# Substitutions in a nanobody directed against ribosome-binding factor A

The target was bacterial ribosome-binding factor A.

Target sequence: MKYFRAQRVSSLIRDELNKLLLRYVEIPEALTTITDVAVSKDLDRAVVKFSVLPSEKAERVLKILNKARGNLQYRLLRKINIKPMPQIAFEIDYGPTKAASIEKALMNE

Starting nanobody, numbered sequentially rather than by an antibody scheme: QLQLVESGGGLVQAGGSLRLSCTASGSTYNLGWFRQGPGKEREFVAVITPINGKTYYVDSVKGRFTISRDNAKNTLYLQMNSLKSEDTAVYYCAALSPYNPGYADYWGKGTRVTVSS

Predicted structure:
């Protein structure tokens, strides 16, 4: 029961945050995307992973997102309107960098 | 199926210009250019978003390279000006998923650019 609800909330948050970033957060010089959202069993926290291009801008983007977190949290609540609304926290997703390295290895065959 | 076909590579003198093209039929992806120099890892060069046309560049090419797209022709361009020897590489066109921008769903086969000093 909680497992299915948490996954559903994770997908909603991921999709809506990607739209909200595009509309309301100025992130100069880096393309930023929410790649994964993991919501806790109690639905009180959401870890929001994001990736950037170019990847070396990731730490700067993390600072921008952390500064905008409160505004994004508020707008997310107004869009989804679920209770409880998980508190979001941002983390850098290094998975795209790993996947690109794997693709390079395969292409060098 | 998305097919990416690059063209426009060649030999050019330092300080010169070159325009790369990539046909990308039926694409709503973020489209971008990557490059791989001799003995180096593949690196991001530029990307353009499908709807609002926002562009992003690696710092080393800012002010010299311009990415653009012509949706009517399904063509992605990279205008390269003030070329330097360090720009020598195989340039790849890529289609990046809107949900996973660091992952290229499709790659072109590449076009070689050589900048002579």
């Amino acid at each position: 029961m909680k497992y299915f609800r948490a996954q559903r909330v994770s997908s909603l948050i991921r999709d809506e945050l990607n739209k909200l970033l595009l509309r309301y957060v100025e992130i100069p010089e880096a393309l930023t995307t929410i790649t994964d959202v993991a919501v806790s069993k109690d639905l009180d926290r959401a870890v929001v992973k994001f990736s950037v291009l170019p990847s070396e801008k990731a730490e700067r983007v993390l600072k921008i997102l952390n500064k905008a977190r409160g505004n994004l949290q508020y707008r997310l609540l107004r869009k989804i309107n679920i209770k409880p609304m998980p508190q979001i926290a941002f983390e850098i997703d290094y998975g795209p960098t790993k996947a690109a390295s794997i693709e390079k290895a395969l292409m060098n065959e | 199926q998305l097919q990416l076909v690059e063209s426009g590579g060649g030999l050019v003198q330092a300080g010169g210009s070159l325009r790369l093209s990539c046909t990308a039929s039926g694409s709503t992806y973020n489209l971008g250019w990557f490059r791989q120099g001799p003995g180096k890892e593949r690196e991001f060069v530029a990307v353009i978003t499908p709807i609002n046309g926002k562009t992003y560049y690696v710092d080393s090419v800012k002010g010299r390279f311009t990415i653009s797209r012509d949706n009517a022709k399904n063509t992605l361009y990279l205008q390269m000006n003030s070329l330097k020897s360090e720009d020598t590489a195989v340039y790849y066109c890529a289609a990046l998923s809107p949900y996973n921008p660091g992952y290229a769903d499709y790659w072109g086969k590449g076009t070689r650019v050589t900048v002579s000093s």

All structures and effects on binding described here were computed, and none was measured.

## 1. Ala104→Pro

In terms of predicted binding, Ala104→Pro was neither a gain nor a loss relative to the starting design. Neither residue made a stable target contact from this position in the binder's third complementarity-determining region (CDR3), although the adjacent Tyr103 gained packing against target Ala100. The starting design remained the running best.

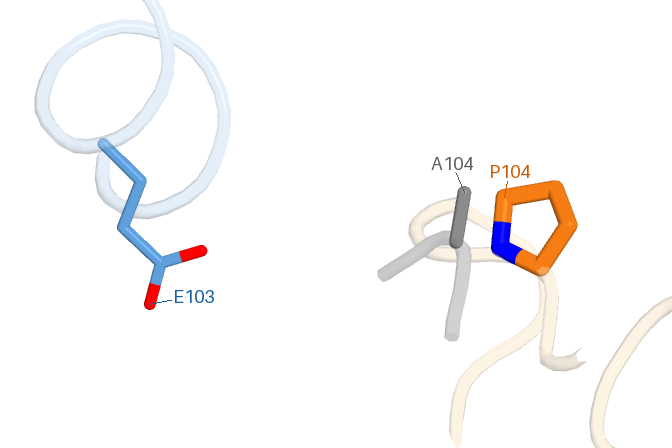
Ala104→Pro near target Glu103, with the old side chain in gray, the new one in orange and the target in blue. These views use one predicted model apiece and draw its polar contacts as dashes; the text follows the consensus of the predictions, so the two can differ.

## 2. Tyr56→Arg

Bearing the Tyr56→Arg substitution, the binder was predicted to bind far less strongly. Tyr56, just beyond CDR2, had rested against target Glu29, Ala30 and Leu31, whereas the variant could not be placed reliably. Any attraction between arginine and Glu29 apparently failed to compensate for losing the aromatic ring.

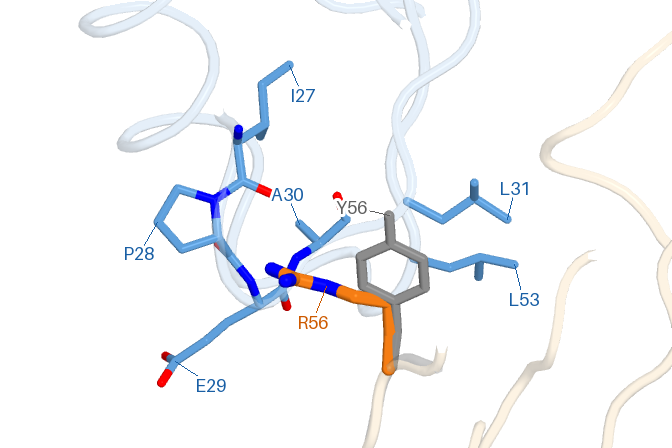
Tyr56→Arg superimposed on the earlier pose, with target residues Ile27 to Leu31 and Leu53.

## 3. Tyr103→Ser

The model indicated that Tyr103→Ser greatly weakened the interface. Binder Tyr103 had only grazed target Pro96, yet no dependable binding orientation emerged with serine. A small polar residue may be a poor partner for the nonpolar proline ring, although so light a contact did not explain the size of the loss.

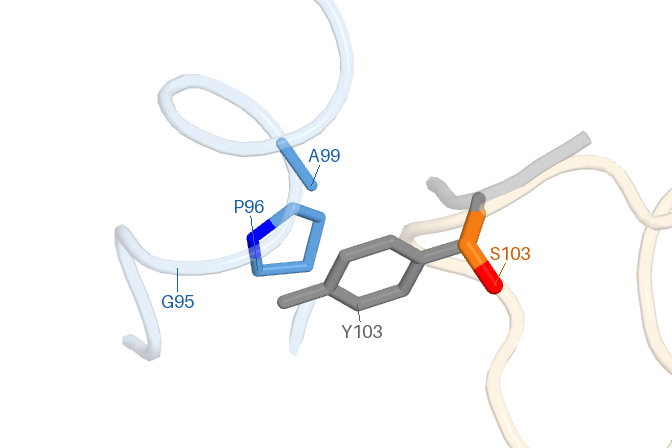
Tyr103→Ser superimposed on the earlier pose, with target Gly95, Pro96 and Ala99.

## 4. Thr49→Ser

Taken on its own, Thr49→Ser appeared to disfavor predicted binding strongly. Thr49, in CDR2, had lightly touched target Leu31, and the variant's placement was uncertain. Serine retains the hydroxyl but lacks the methyl group, suggesting that threonine's branching supported either this contact or the local backbone shape.

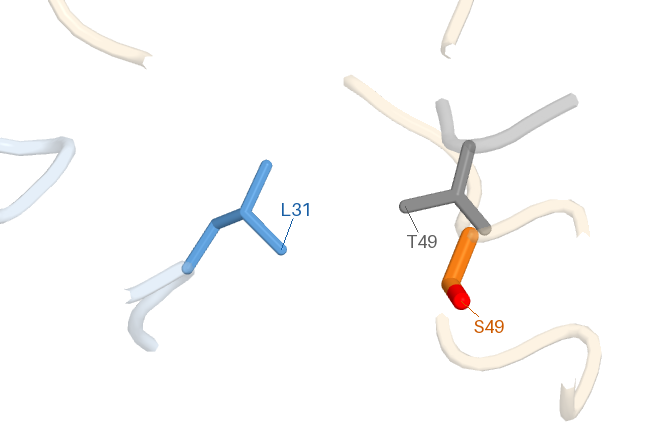
Thr49→Ser beside target Leu31.

## 5. Tyr56→Phe

With Tyr56→Phe, computed binding stayed about level. Phenylalanine lay against target Glu29, Ala30 and Leu31 as tyrosine had, implying that the ring supplied the useful contact and the hydroxyl was dispensable. Tyrosine was retained.

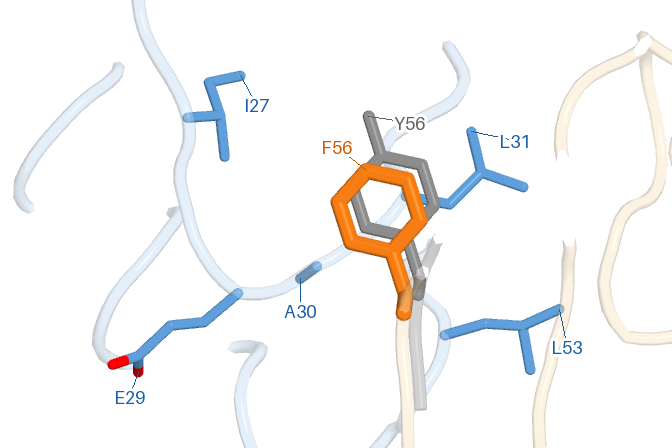
Tyr56→Phe with target Ile27, Glu29, Ala30, Leu31 and Leu53.

## 6. Gly102→Trp

The Gly102→Trp variant was compared with the running best, and its predicted binding was judged equivalent. Glycine at this CDR3 position had scarcely reached target Pro96, while tryptophan covered Ser51, Val52, Leu53, Ser55 and Pro96. The cost of accommodating the bulky ring may have offset the broader contact, and the substitution was not kept.

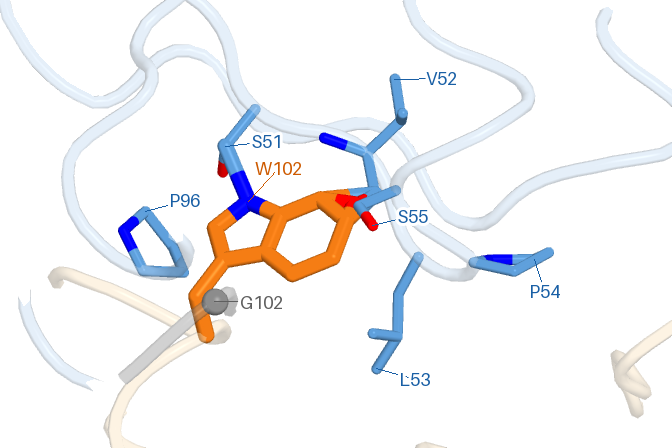
Gly102→Trp with target residues Ser51 to Ser55 and Pro96.

## 7. Tyr99→Gly

For modelled binding, Tyr99→Gly was neither an advance nor a setback. Tyr99, in CDR3, had made marginal contact with target Asp15 and the strand residues Thr33, Ile34 and Thr35. Glycine still brushed that strand, suggesting that the ring contributed little.

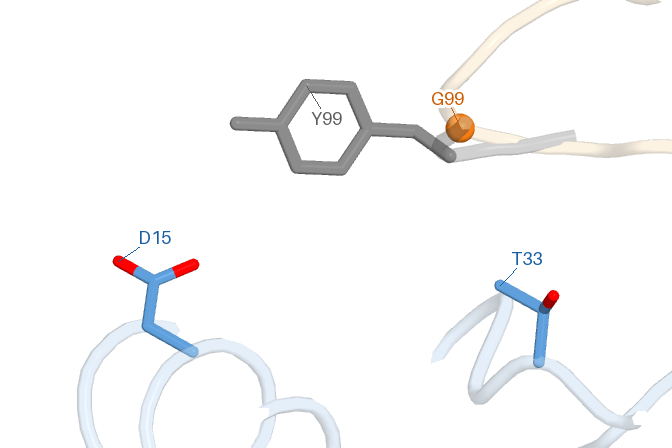
Tyr99→Gly with target Asp15 and Thr33.

## 8. Tyr99→Asn

Carrying Tyr99→Asn, the binder was expected to bind with essentially unchanged strength. Of tyrosine's glancing contacts, asparagine kept only the one with target Thr35. Its amide seemed to find no useful hydrogen-bonding partner.

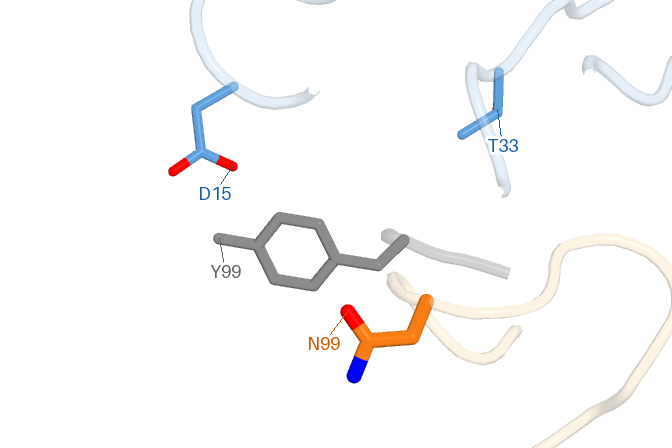
Tyr99→Asn with target Asp15 and Thr33.

## 9. Tyr99→Ser

According to the model, Tyr99→Ser left the interface about as strong as before. Serine skimmed target Thr33, Ile34 and Thr35 but no longer reached Asp15, consistent with a position where side-chain size mattered little. The starting design was still the running best.

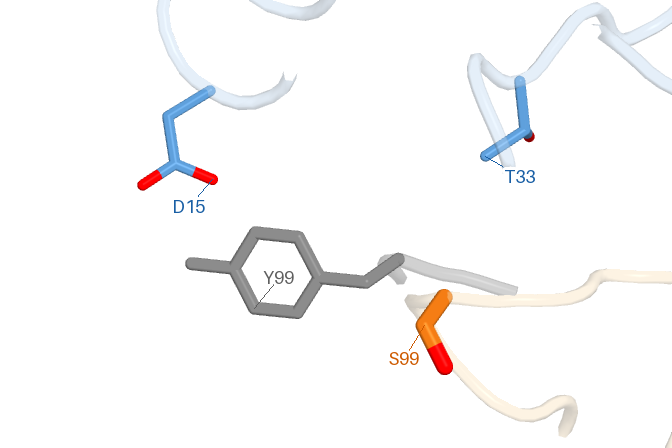
Tyr99→Ser with target Asp15 and Thr33.

## 10. Pro50→Ser

By itself, Pro50→Ser appeared to favor binding in the prediction. Neither residue at this CDR2 position engaged the target consistently, but binder Thr49 now packed against target Leu31, and binder Asn100 against target Thr35. The benefit was probably indirect, with release of proline's backbone constraint allowing other residues to settle closer. This variant became the running best.

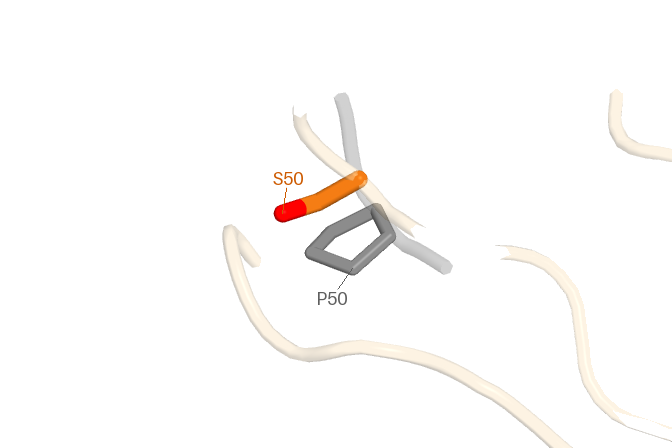
Pro50→Ser, with no target residue near enough to be shown.

## 11. Tyr103→Ile

Predicted binding held steady when Tyr103→Ile was introduced into the Ser50 design. In that background tyrosine lay against target Gly95 and Pro96, and isoleucine preserved the Pro96 contact. Together with the earlier serine result, this suggested a need for nonpolar bulk that did not have to be aromatic. Tyr103 was retained.

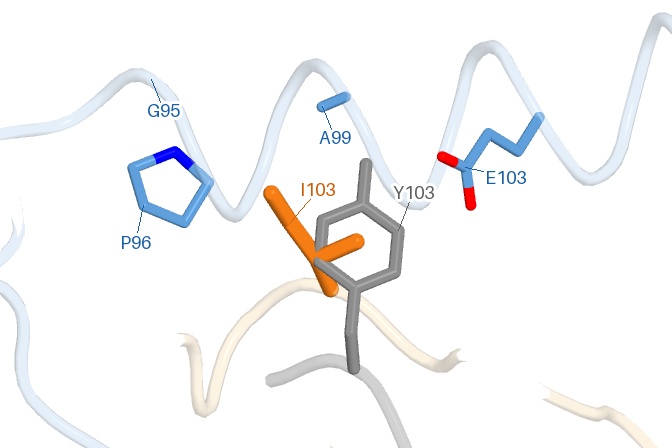
Tyr103→Ile with target Gly95, Pro96, Ala99 and Glu103.

## 12. Tyr56→Leu

Assessed against the running best, the Tyr56→Leu variant was judged far worse in predicted binding. Tyrosine had spanned target Pro28, Glu29, Ala30 and Leu31, while leucine yielded no well-defined complex. Hydrophobicity alone seemed insufficient here, perhaps because a branched side chain cannot lie along the target loop as a flat ring can.

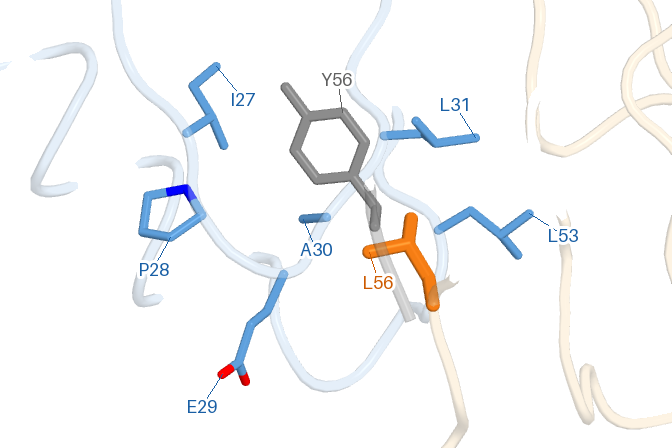
Tyr56→Leu with target residues Ile27 to Leu31 and Leu53.

## 13. Tyr99→Gln

In computed binding, Tyr99→Gln represented neither a gain nor a loss. Tyrosine in the running best leaned on target Arg14, whereas glutamine only grazed Thr33, Ile34 and Thr35. Binder Tyr103 gained contact with target Ala99, and binder Pro101 lost its packing against target Ser51 and Leu53. These shifts were apparently minor or mutually offsetting, and the substitution was not carried forward.

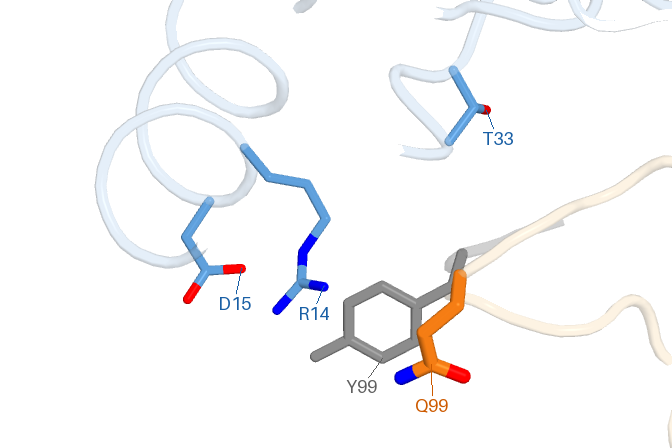
Tyr99→Gln with target Arg14, Asp15 and Thr33.

## 14. Gly102→Leu

With the Gly102→Leu substitution, the binder was predicted to bind more strongly. Where glycine had just brushed target Pro96, leucine nestled against Ser51, Leu53 and Pro96. Binder Asn100 also gained a hydrogen bond to target Asp93, while binder Pro101 gave up its contacts with target Ser51 and Leu53.

Leucine plausibly suited this largely nonpolar patch by burying it without the bulk of tryptophan. However, tryptophan had been evaluated with Pro50 still present, so the difference could not be assigned to size alone. The design carrying Ser50 and Leu102 became the running best.

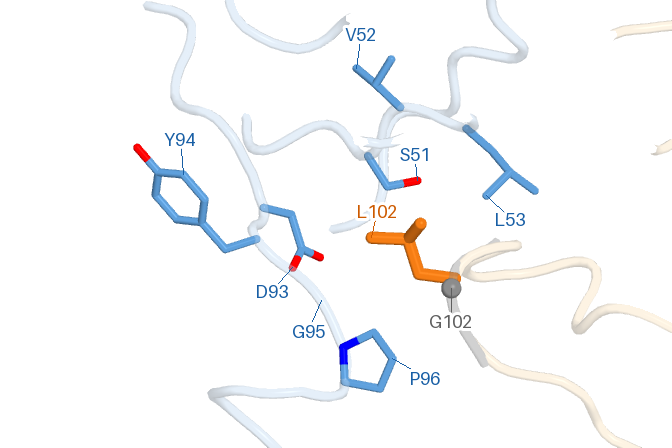
Gly102→Leu with target residues Ser51 to Leu53 and Asp93 to Pro96.

## 15. Tyr56→Asp

In the model, Tyr56→Asp severely weakened the interface. Tyrosine had covered target Glu29, Ala30 and Leu31, but the variant had no trustworthy bound arrangement. Aspartate removed the ring and would bring a negative charge near Glu29, either of which could have contributed.

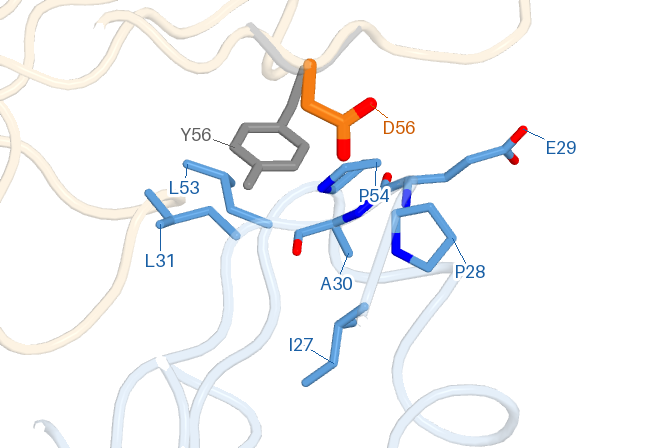
Tyr56→Asp superimposed on the earlier pose, with target residues Ile27 to Leu31, Leu53 and Pro54.

## 16. Ala104→Pro

As the sole change to the running best, Ala104→Pro appeared to disfavor predicted binding. Again, neither residue held a lasting target contact. Binder Leu102 gained packing against target Tyr94, but binder Thr49 and Pro101 both lost theirs against target Leu31. Proline may have shifted CDR3 in a way that the starting design tolerated and this one did not. Alanine was kept.

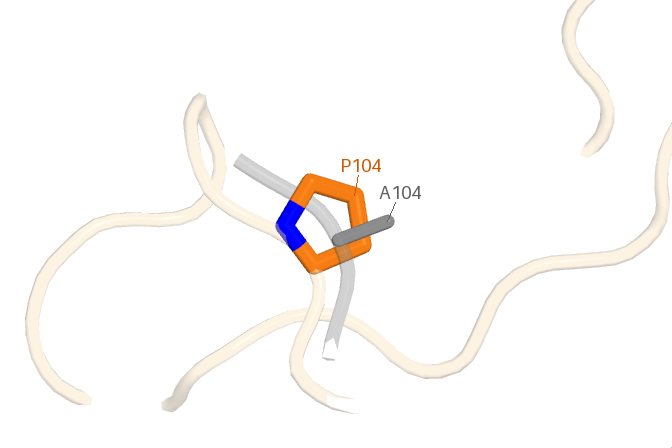
Ala104→Pro, with no target residue within drawing range.

## 17. Val47→Ile

With Val47→Ile, computed binding fell sharply. At this position just before CDR2, both residues packed against target Leu31, and binder Pro101 gained contact with target Leu53. The contacts did not explain the loss, although crowding by the extra carbon was a possibility. Valine was retained.

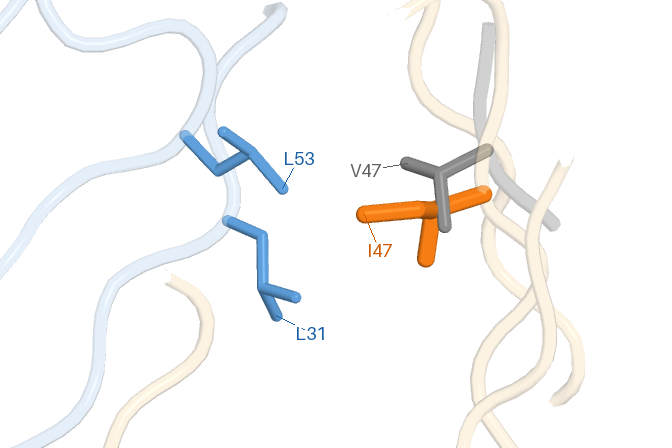
Val47→Ile with target Leu31 and Leu53.

## Final design and interface preferences

The best design overall combined Pro50→Ser and Gly102→Leu. Its predicted binding was far better than that of the starting design, and its interface was modelled with moderate confidence.

Final sequence: QLQLVESGGGLVQAGGSLRLSCTASGSTYNLGWFRQGPGKEREFVAVITSINGKTYYVDSVKGRFTISRDNAKNTLYLQMNSLKSEDTAVYYCAALSPYNPLYADYWGKGTRVTVSS

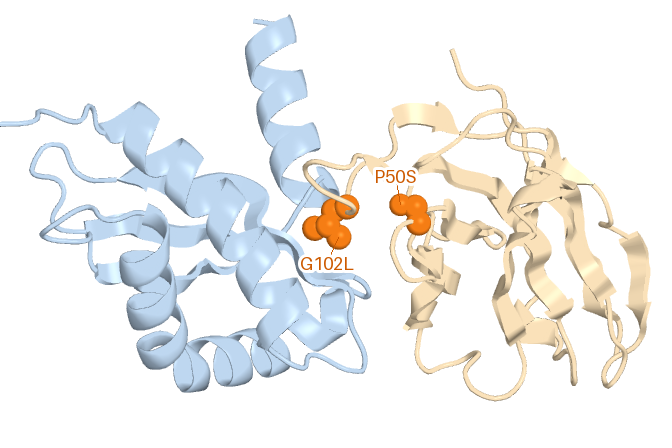
The final complex, with the target in pale blue, the binder in pale orange and the side chains from Pro50→Ser and Gly102→Leu as orange spheres.

The predictions favored close packing around target Leu31 by binder Val47, Thr49, Tyr56 and Pro101. Position 56 called for an aromatic ring, either tyrosine or phenylalanine, while positions 47 and 49 were better served by their small branched residues than by close relatives. Nearby, serine was preferred to proline at position 50.

A second patch, around target Leu53 and Pro96, favored leucine at binder position 102 and a sizeable side chain with nonpolar surface, tyrosine or isoleucine, at 103. Binder position 99 accepted every replacement tried. Other modelled contacts were not tested by substitution: binder Phe44 lay against target Leu53 and Pro54, binder Asn100 hydrogen-bonded to target Ser51 and Asp93, and binder Asp59 and Lys62 formed salt bridges with target Lys57 and Glu29, respectively, although Asp59 also sat near the like-charged Glu29.

The predictions argued against arginine, leucine or aspartate at binder position 56, serine at 49 or 103, isoleucine at 47 and, once Ser50 and Leu102 were present, proline at 104.